Researcher: The target is holo-[acyl-carrier-protein] synthase from Nocardia, possibly a single domain of it. This enzyme attaches the phosphopantetheine arm to acyl carrier protein.
Target sequence: MTAAHVGVDLVFQPEFEQVVARHGQRFLHRVFTDTERAYCAAQGAAGPASLAARFAAKEATFKALASAVPTLRWREIETVSRDDGRPVLRLHEHTRAAALAHGCVGSSISLSHDGDYAIAMVALHFTTPIDPL
The binder is a 74-residue minibinder.
Starting sequence: SERREELRRKFDRLAELIRKGPRSPEERAEYERLKRELEEADPLFAAAIYAMERNGPDEYRALLEDALDAADEN

Computed backbone of the complex, before any changes:
Amino acid sequence: MTAAHVGVDLVFQPEFEQVVARHGQRFLHRVFTDTERAYCAAQGAAGPASLAARFAAKEATFKALASAVPTLRWREIETVSRDDGRPVLRLHEHTRAAALAHGCVGSSISLSHDGDYAIAMVALHFTTPIDPL
Amino acid sequence: SERREELRRKFDRLAELIRKGPRSPEERAEYERLKRELEEADPLFAAAIYAMERNGPDEYRALLEDALDAADEN
């Protein structure tokens, strides 16, 4: 039996795209993994929305982690896509270790975009509730 | 370092302005100046500021250390 620690994040794409444009490849390499960048580049016209959704996923995951991690490490929170396009969350390195140490046993993620917005919802499955009754 | 402490003070002041909202033309100008200076120091400040602007500053102090570490590597 597990409890969900939930995070959600909404990104306004034009504003995010301005940040990306202003700061260029240094920003992209600091924030996104090679896998994330390659996937989004392959999406053609949907690339910018896919990138914004992955940024949202990093923030949503950090929210779901709450106090389990002291520092948000952008590249350690990775969204990968299965062949059928379904997103899967991967935690790496210090973030993964901290999540496991606090009882995280799994995750679920959903991404969407419509109009100018991209959204990510993340549930991290823990052995104990974050806010006990 | 003196540079690290200066950047920390700038980020803390920016977070304060976000929390209370800039109330005067002078504070709005200060906000934009701090944002520009931090972003010039390292692009991770752009990510941190963007996240803080959208979600509020209370939980995003954690973004500061990673950006400070990155800026020190210059």
How does it sit?

Modeller: Mostly through helix 3, with help from helix 4 and the loop before helix 3. Binder Y50 packs on target E15, F16, V19 and F55. Binder R54 forms salt bridges with target D9 and E59, and binder D42 does the same with target R26 and R30. On helix 4, binder A62 and L63 pack around target F62, T71, L72 and W74. All of this is computed: a model predicts both the structures and the binding outcomes, and no assay has tested them.

Researcher: What happens to predicted binding if we go with N55->I, on helix 3?

Modeller: It gets weaker, so the parent sequence stays as it is. N55 hydrogen-bonds to target E59 and K63; I55 only packs on E59. A plausible reason is that isoleucine cannot hydrogen-bond through its side chain to these charged residues.

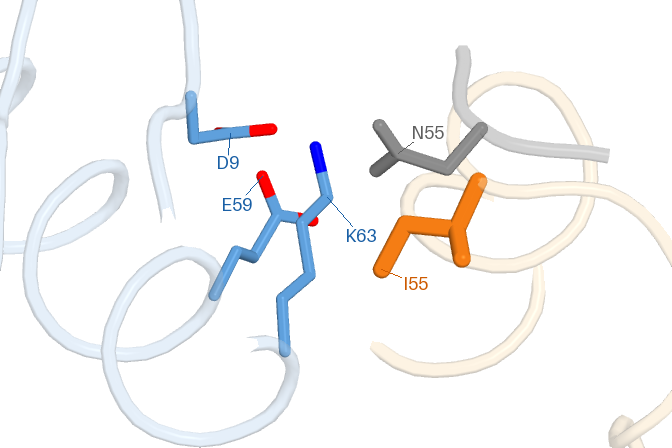
N55->I in close-up, old side chain gray and new one orange, with target D9, E59 and K63 in blue. Each close-up shows one of several predicted models, with close polar atoms joined by dashes; the description keeps to bonds found in a majority of the models.

Researcher: Is predicted binding preserved, improved or reduced following D42->F, in the loop before helix 3?

Modeller: Reduced, by a large margin, and the mutation is dropped. D42 pairs with target R26 and R30. With F42 the model no longer places the binder with any confidence, so there are no new contacts to read. Phenylalanine has no negative charge to offer two arginines, which probably matters.

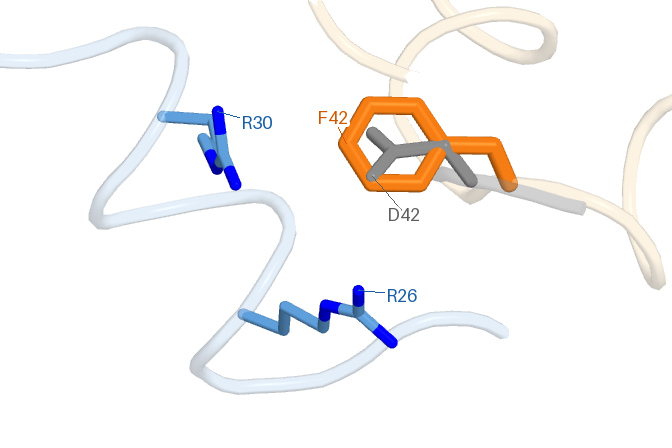
D42->F beside target R26 and R30.

Researcher: Is the A48->L/A51->S/N55->I variant, all on helix 3, a weaker or stronger partner for the target?

Modeller: Stronger, by prediction, and all three mutations enter the parent sequence. L48, like A48, only grazes target W74. S51 gains a hydrogen bond to target E59, and I55 now packs on both E59 and K63. I55 alone is predicted to hurt the starting design, so its company seems to matter, but nothing separates the shares of L48 and S51.

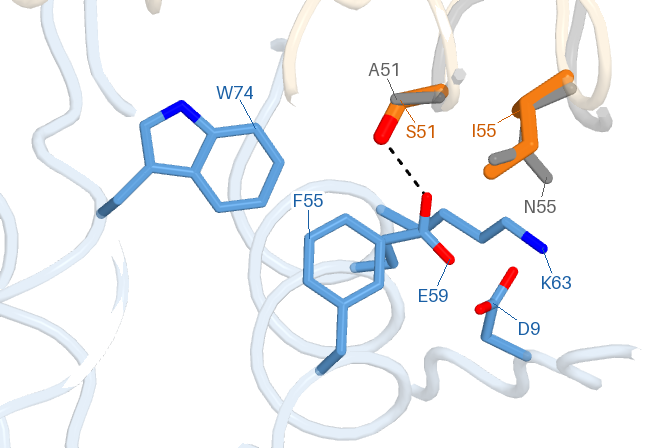
N55->I and A51->S with target D9, F55, E59, K63 and W74.

Researcher: What happens to predicted binding with L7->I, on helix 1?

Modeller: It gets much weaker, and L7 stays. Neither side chain has a steady contact with the target, so no direct contact explains the drop. Elsewhere, D42 loses its salt bridge with target R26 and its packing on R30, but why a change on helix 1 would do that is unclear.

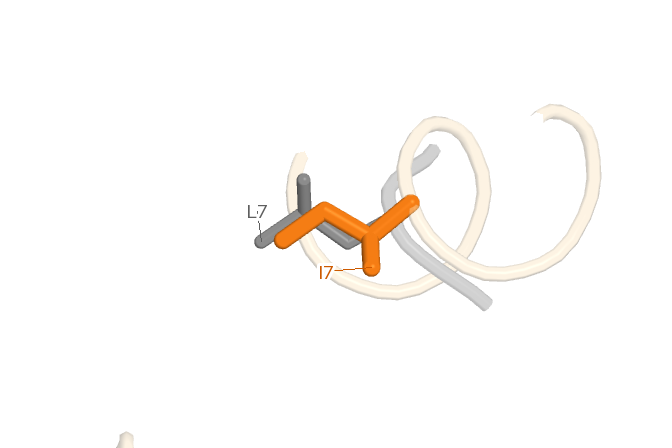
L7->I, with no target residue close enough to be drawn.

Researcher: Is predicted binding preserved, improved or reduced following Y50->I, in the middle of helix 3?

Modeller: Reduced, and heavily, so Y50 remains. The tyrosine packs on target E15, F16, V19 and F55, while I50 keeps only F16 and V19. The likely reason is that isoleucine is smaller and lacks the aromatic ring, so it covers less of this pocket.

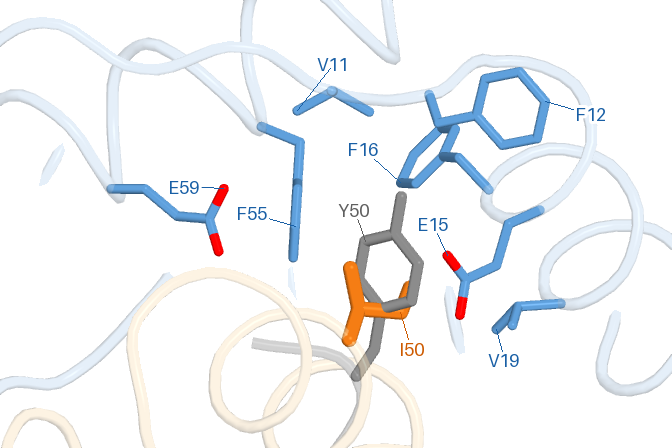
Y50->I with target V11, F12, E15, F16, V19, F55 and E59.

Researcher: Is the R54->K variant, one turn further along helix 3, a weaker or stronger partner?

Modeller: Apparently neither; the prediction is about the same, and the parent sequence keeps R54. Both side chains form salt bridges with target D9 and E59 and hydrogen-bond to the backbone of L10. Positive charge appears to be what counts here, and lysine supplies it too.

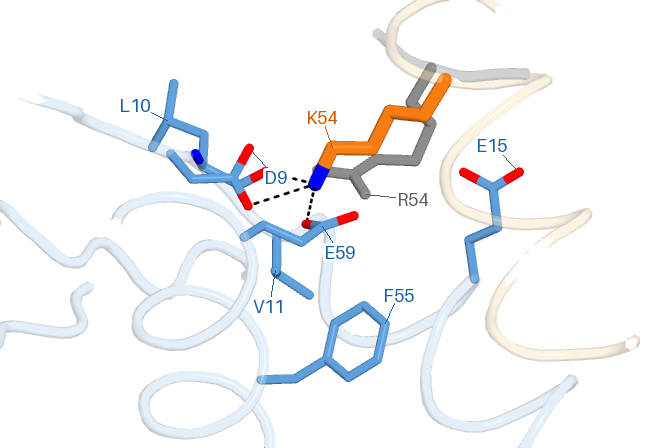
R54->K with target D9, L10, V11, E15, F55 and E59.

Researcher: What happens to predicted binding if we take R61->E, on helix 4?

Modeller: It improves, and E61 joins the parent sequence. Neither residue has a steady contact with the target, and no other contact changes, so the contacts don't explain the gain.

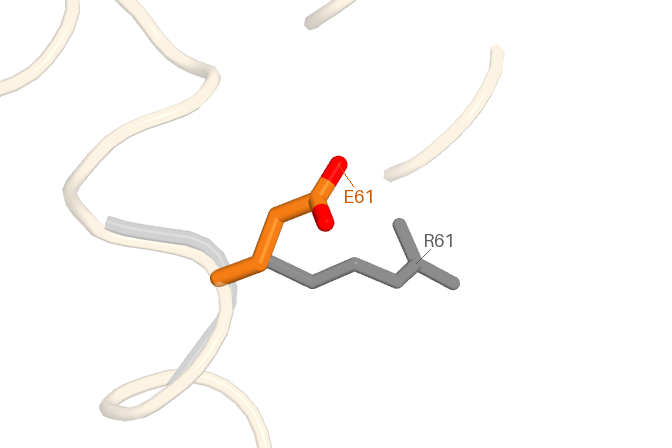
R61->E, with no target residue close enough to be drawn.

Researcher: Is predicted binding preserved, improved or reduced following E65->V, also on helix 4?

Modeller: Reduced, by a wide margin; E65 stays. V65 actually packs on target T71, which E65 only grazes. But two links to target R30 disappear: the hydrogen bond from A70's backbone and the salt bridge from E73. Losing them may cost more than the new packing returns.

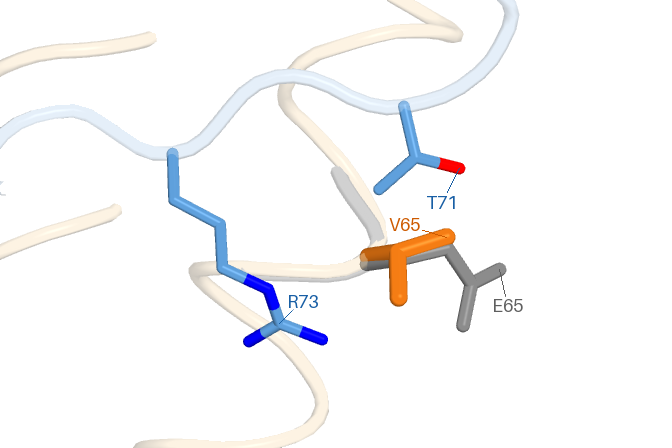
E65->V with target T71 and R73.

Researcher: Is the A47->N variant, on helix 3, a weaker or stronger partner?

Modeller: Much weaker, by prediction, and A47 is kept. The alanine packs on target F27 and W74. With N47 the model has no trustworthy placement for the binder, so its contacts can't be compared. Asparagine is bigger and polar, a poor match for two aromatic neighbors.

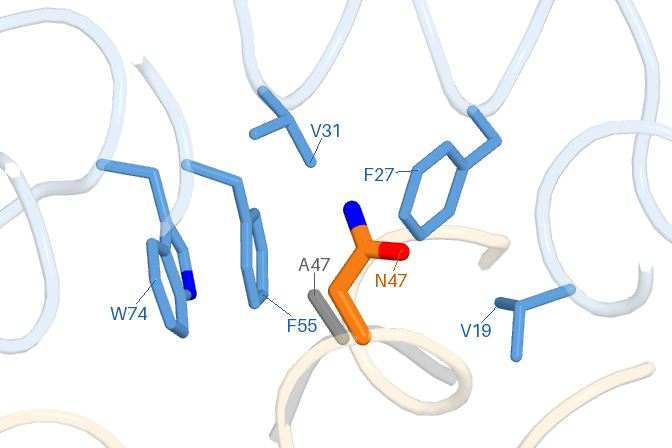
A47->N, laid onto the earlier design's pose, with target V19, F27, V31, F55 and W74.

Researcher: What happens to predicted binding with S51->N/Y60->E/A70->I, one mutation on helix 3 and two on helix 4?

Modeller: It gets far weaker, and none of the three is carried forward. N51 keeps the hydrogen bond to target E59. E60 loses Y60's packing on F62, and I70 still packs on R30 but without the backbone hydrogen bond. E73 and N74 also lose their links to R30. Replacing an aromatic side chain with a charged one beside F62 may contribute, but the three effects can't be separated.

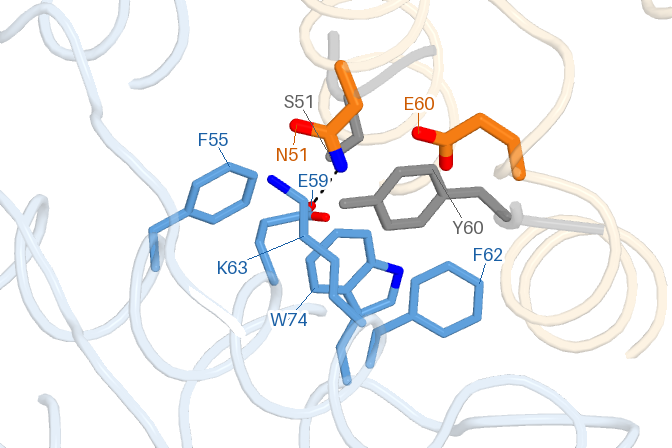
S51->N and Y60->E with target F55, E59, F62, K63 and W74.

Researcher: Is predicted binding preserved, improved or reduced following A62->P, on helix 4?

Modeller: Preserved, more or less, so the parent sequence keeps A62. Both residues pack on target F62 and L72 and share a backbone-to-backbone hydrogen bond with L72. P62 adds packing on P70 and T71, but that extra contact brings no predicted gain.

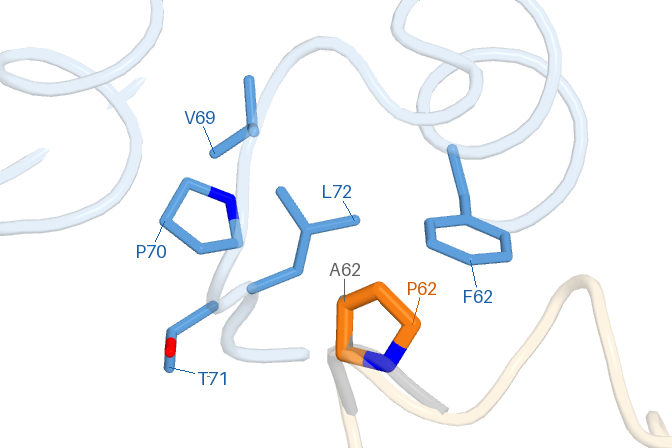
A62->P with target F62, V69, P70, T71 and L72.

Researcher: Is the Y60->I variant, at the start of helix 4, a weaker or stronger partner?

Modeller: Stronger, it's predicted, and I60 enters the parent sequence. Both side chains pack on target F62, so the contact list doesn't account for the gain. It does suggest that a nonpolar side chain is enough here and an aromatic ring isn't required.

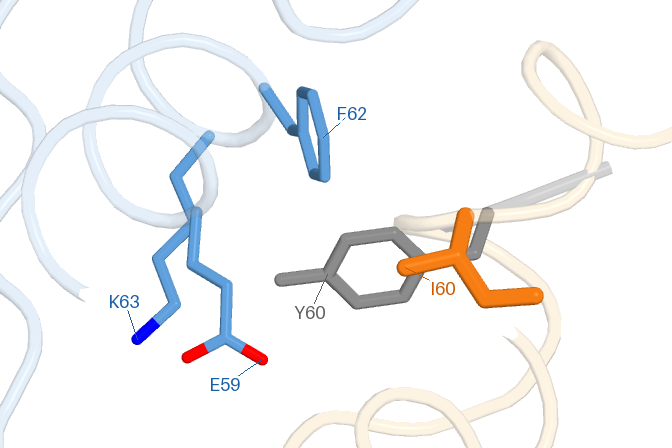
Y60->I with target E59, F62 and K63.

Researcher: What happens to predicted binding if we go with E39->D/E59->Q/L63->E, on helix 2 and twice on helix 4?

Modeller: It becomes much weaker, and all three are dropped. D39 keeps H23 and gains a salt bridge with target R22. Q59 gains packing on F62 and a backbone-to-backbone hydrogen bond with L72. E63, however, loses L63's packing on F62 and L72, though it hydrogen-bonds to the backbone of W74. A charge in that nonpolar spot is a reasonable suspect, but the mutations came together, so none can be blamed alone.

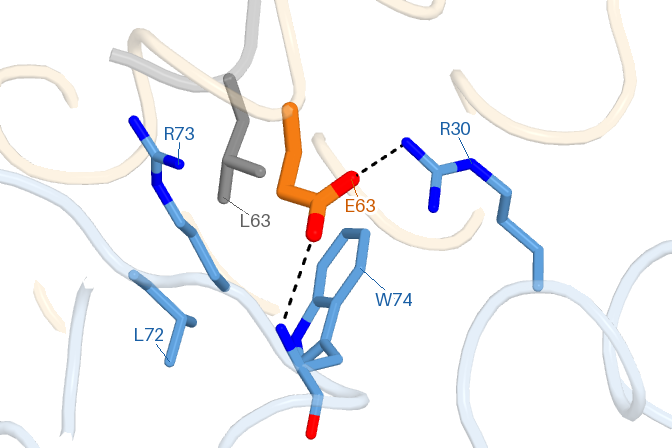
L63->E, the old binder laid onto the new pose, with target L72, R73, W74 and R30.

Researcher: Is predicted binding preserved, improved or reduced following Y50->M?

Modeller: Reduced, though less severely than with isoleucine, and Y50 stays. M50 packs on the same four target residues, E15, F16, V19 and F55. Since reach is kept, the missing aromatic ring is the likelier reason.

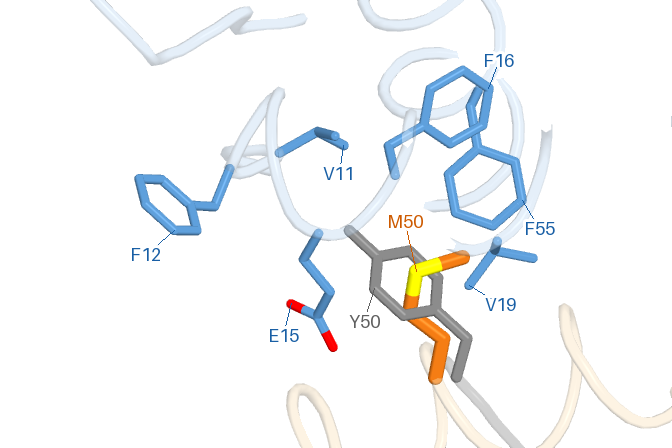
Y50->M with target V11, F12, E15, F16, V19 and F55.

Researcher: Is the D69->A variant, on helix 4, a weaker or stronger partner?

Modeller: Far weaker, by prediction, so D69 is retained. It forms a salt bridge with target R73, and A69 touches nothing steadily. D42 also loses its salt bridge with R26. Alanine has no charge to pair with R73, which probably explains part of the drop.

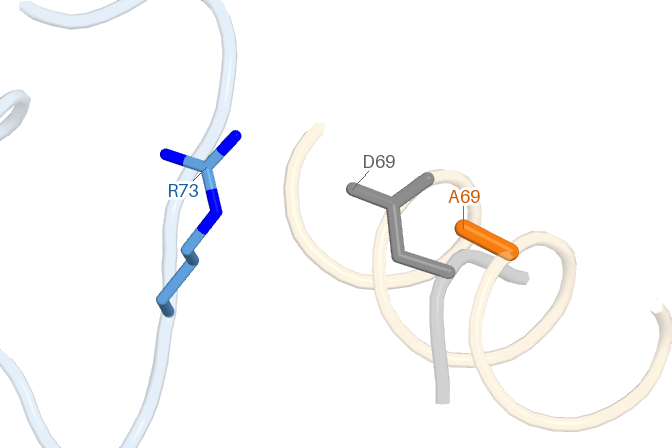
D69->A with target R73.

Researcher: What happens to predicted binding with E65->R/A70->D/E73->G, all on helix 4?

Modeller: It drops sharply, and the parent sequence is unchanged. D70 gains a salt bridge with target R30, but its backbone hydrogen bond to R30 is gone, and G73 gives up E73's salt bridge with the same arginine. R65 still only grazes T71. D42 loses its contacts with R26 and R30 as well. Trading negative charge for positive or none near arginines may hurt, but the shares can't be split.

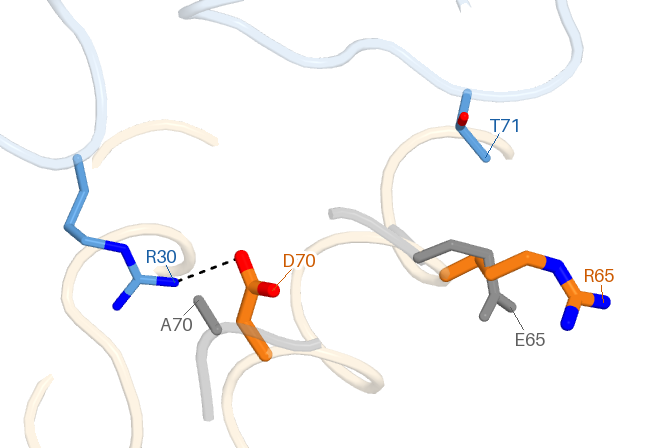
A70->D and E65->R with target R30 and T71.

Researcher: So which sequence comes out best?

Modeller: The one carrying A48->L, A51->S, N55->I, R61->E and Y60->I, predicted to bind far better than the start.
Final sequence: SERREELRRKFDRLAELIRKGPRSPEERAEYERLKRELEEADPLFAALIYSMERIGPDEIEALLEDALDAADEN

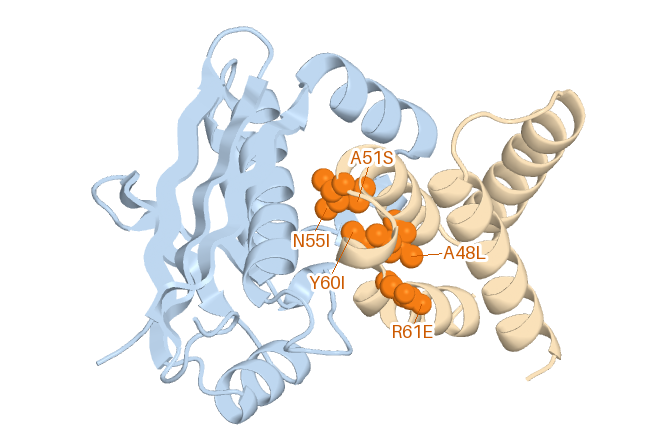
The whole final complex, target pale blue and binder pale orange, with the side chains that differ from the start as orange spheres.

Researcher: What does this target want from a binder?

Modeller: The predictions favor an aromatic side chain at Y50, where both isoleucine and methionine fall short. They favor a small, nonpolar residue at A47, between F27 and W74, and a positive charge at position 54, arginine or lysine, facing D9 and E59. They favor acids opposite the target's arginines: D42 for R26 and R30, D69 for R73. E73 also pairs with R30, but its replacement was only tried in company.

On helix 4, a nonpolar residue suits position 60 against F62, with isoleucine ahead of tyrosine. Position 62 tolerates alanine or proline. L63 looks worth keeping nonpolar, and A70 worth leaving alone, though the evidence for both comes from combined mutations. E65 is best kept: valine alone is costly despite its added contact.

Some lessons lie beyond direct contact. L7 should stay and E61 is preferred to arginine, for reasons the contacts don't show. Isoleucine at 55 is favored only alongside L48 and S51. What to avoid, then, is removing charges that face the arginines, putting polar groups against F27 and W74, and assuming that more contacts mean better predicted binding.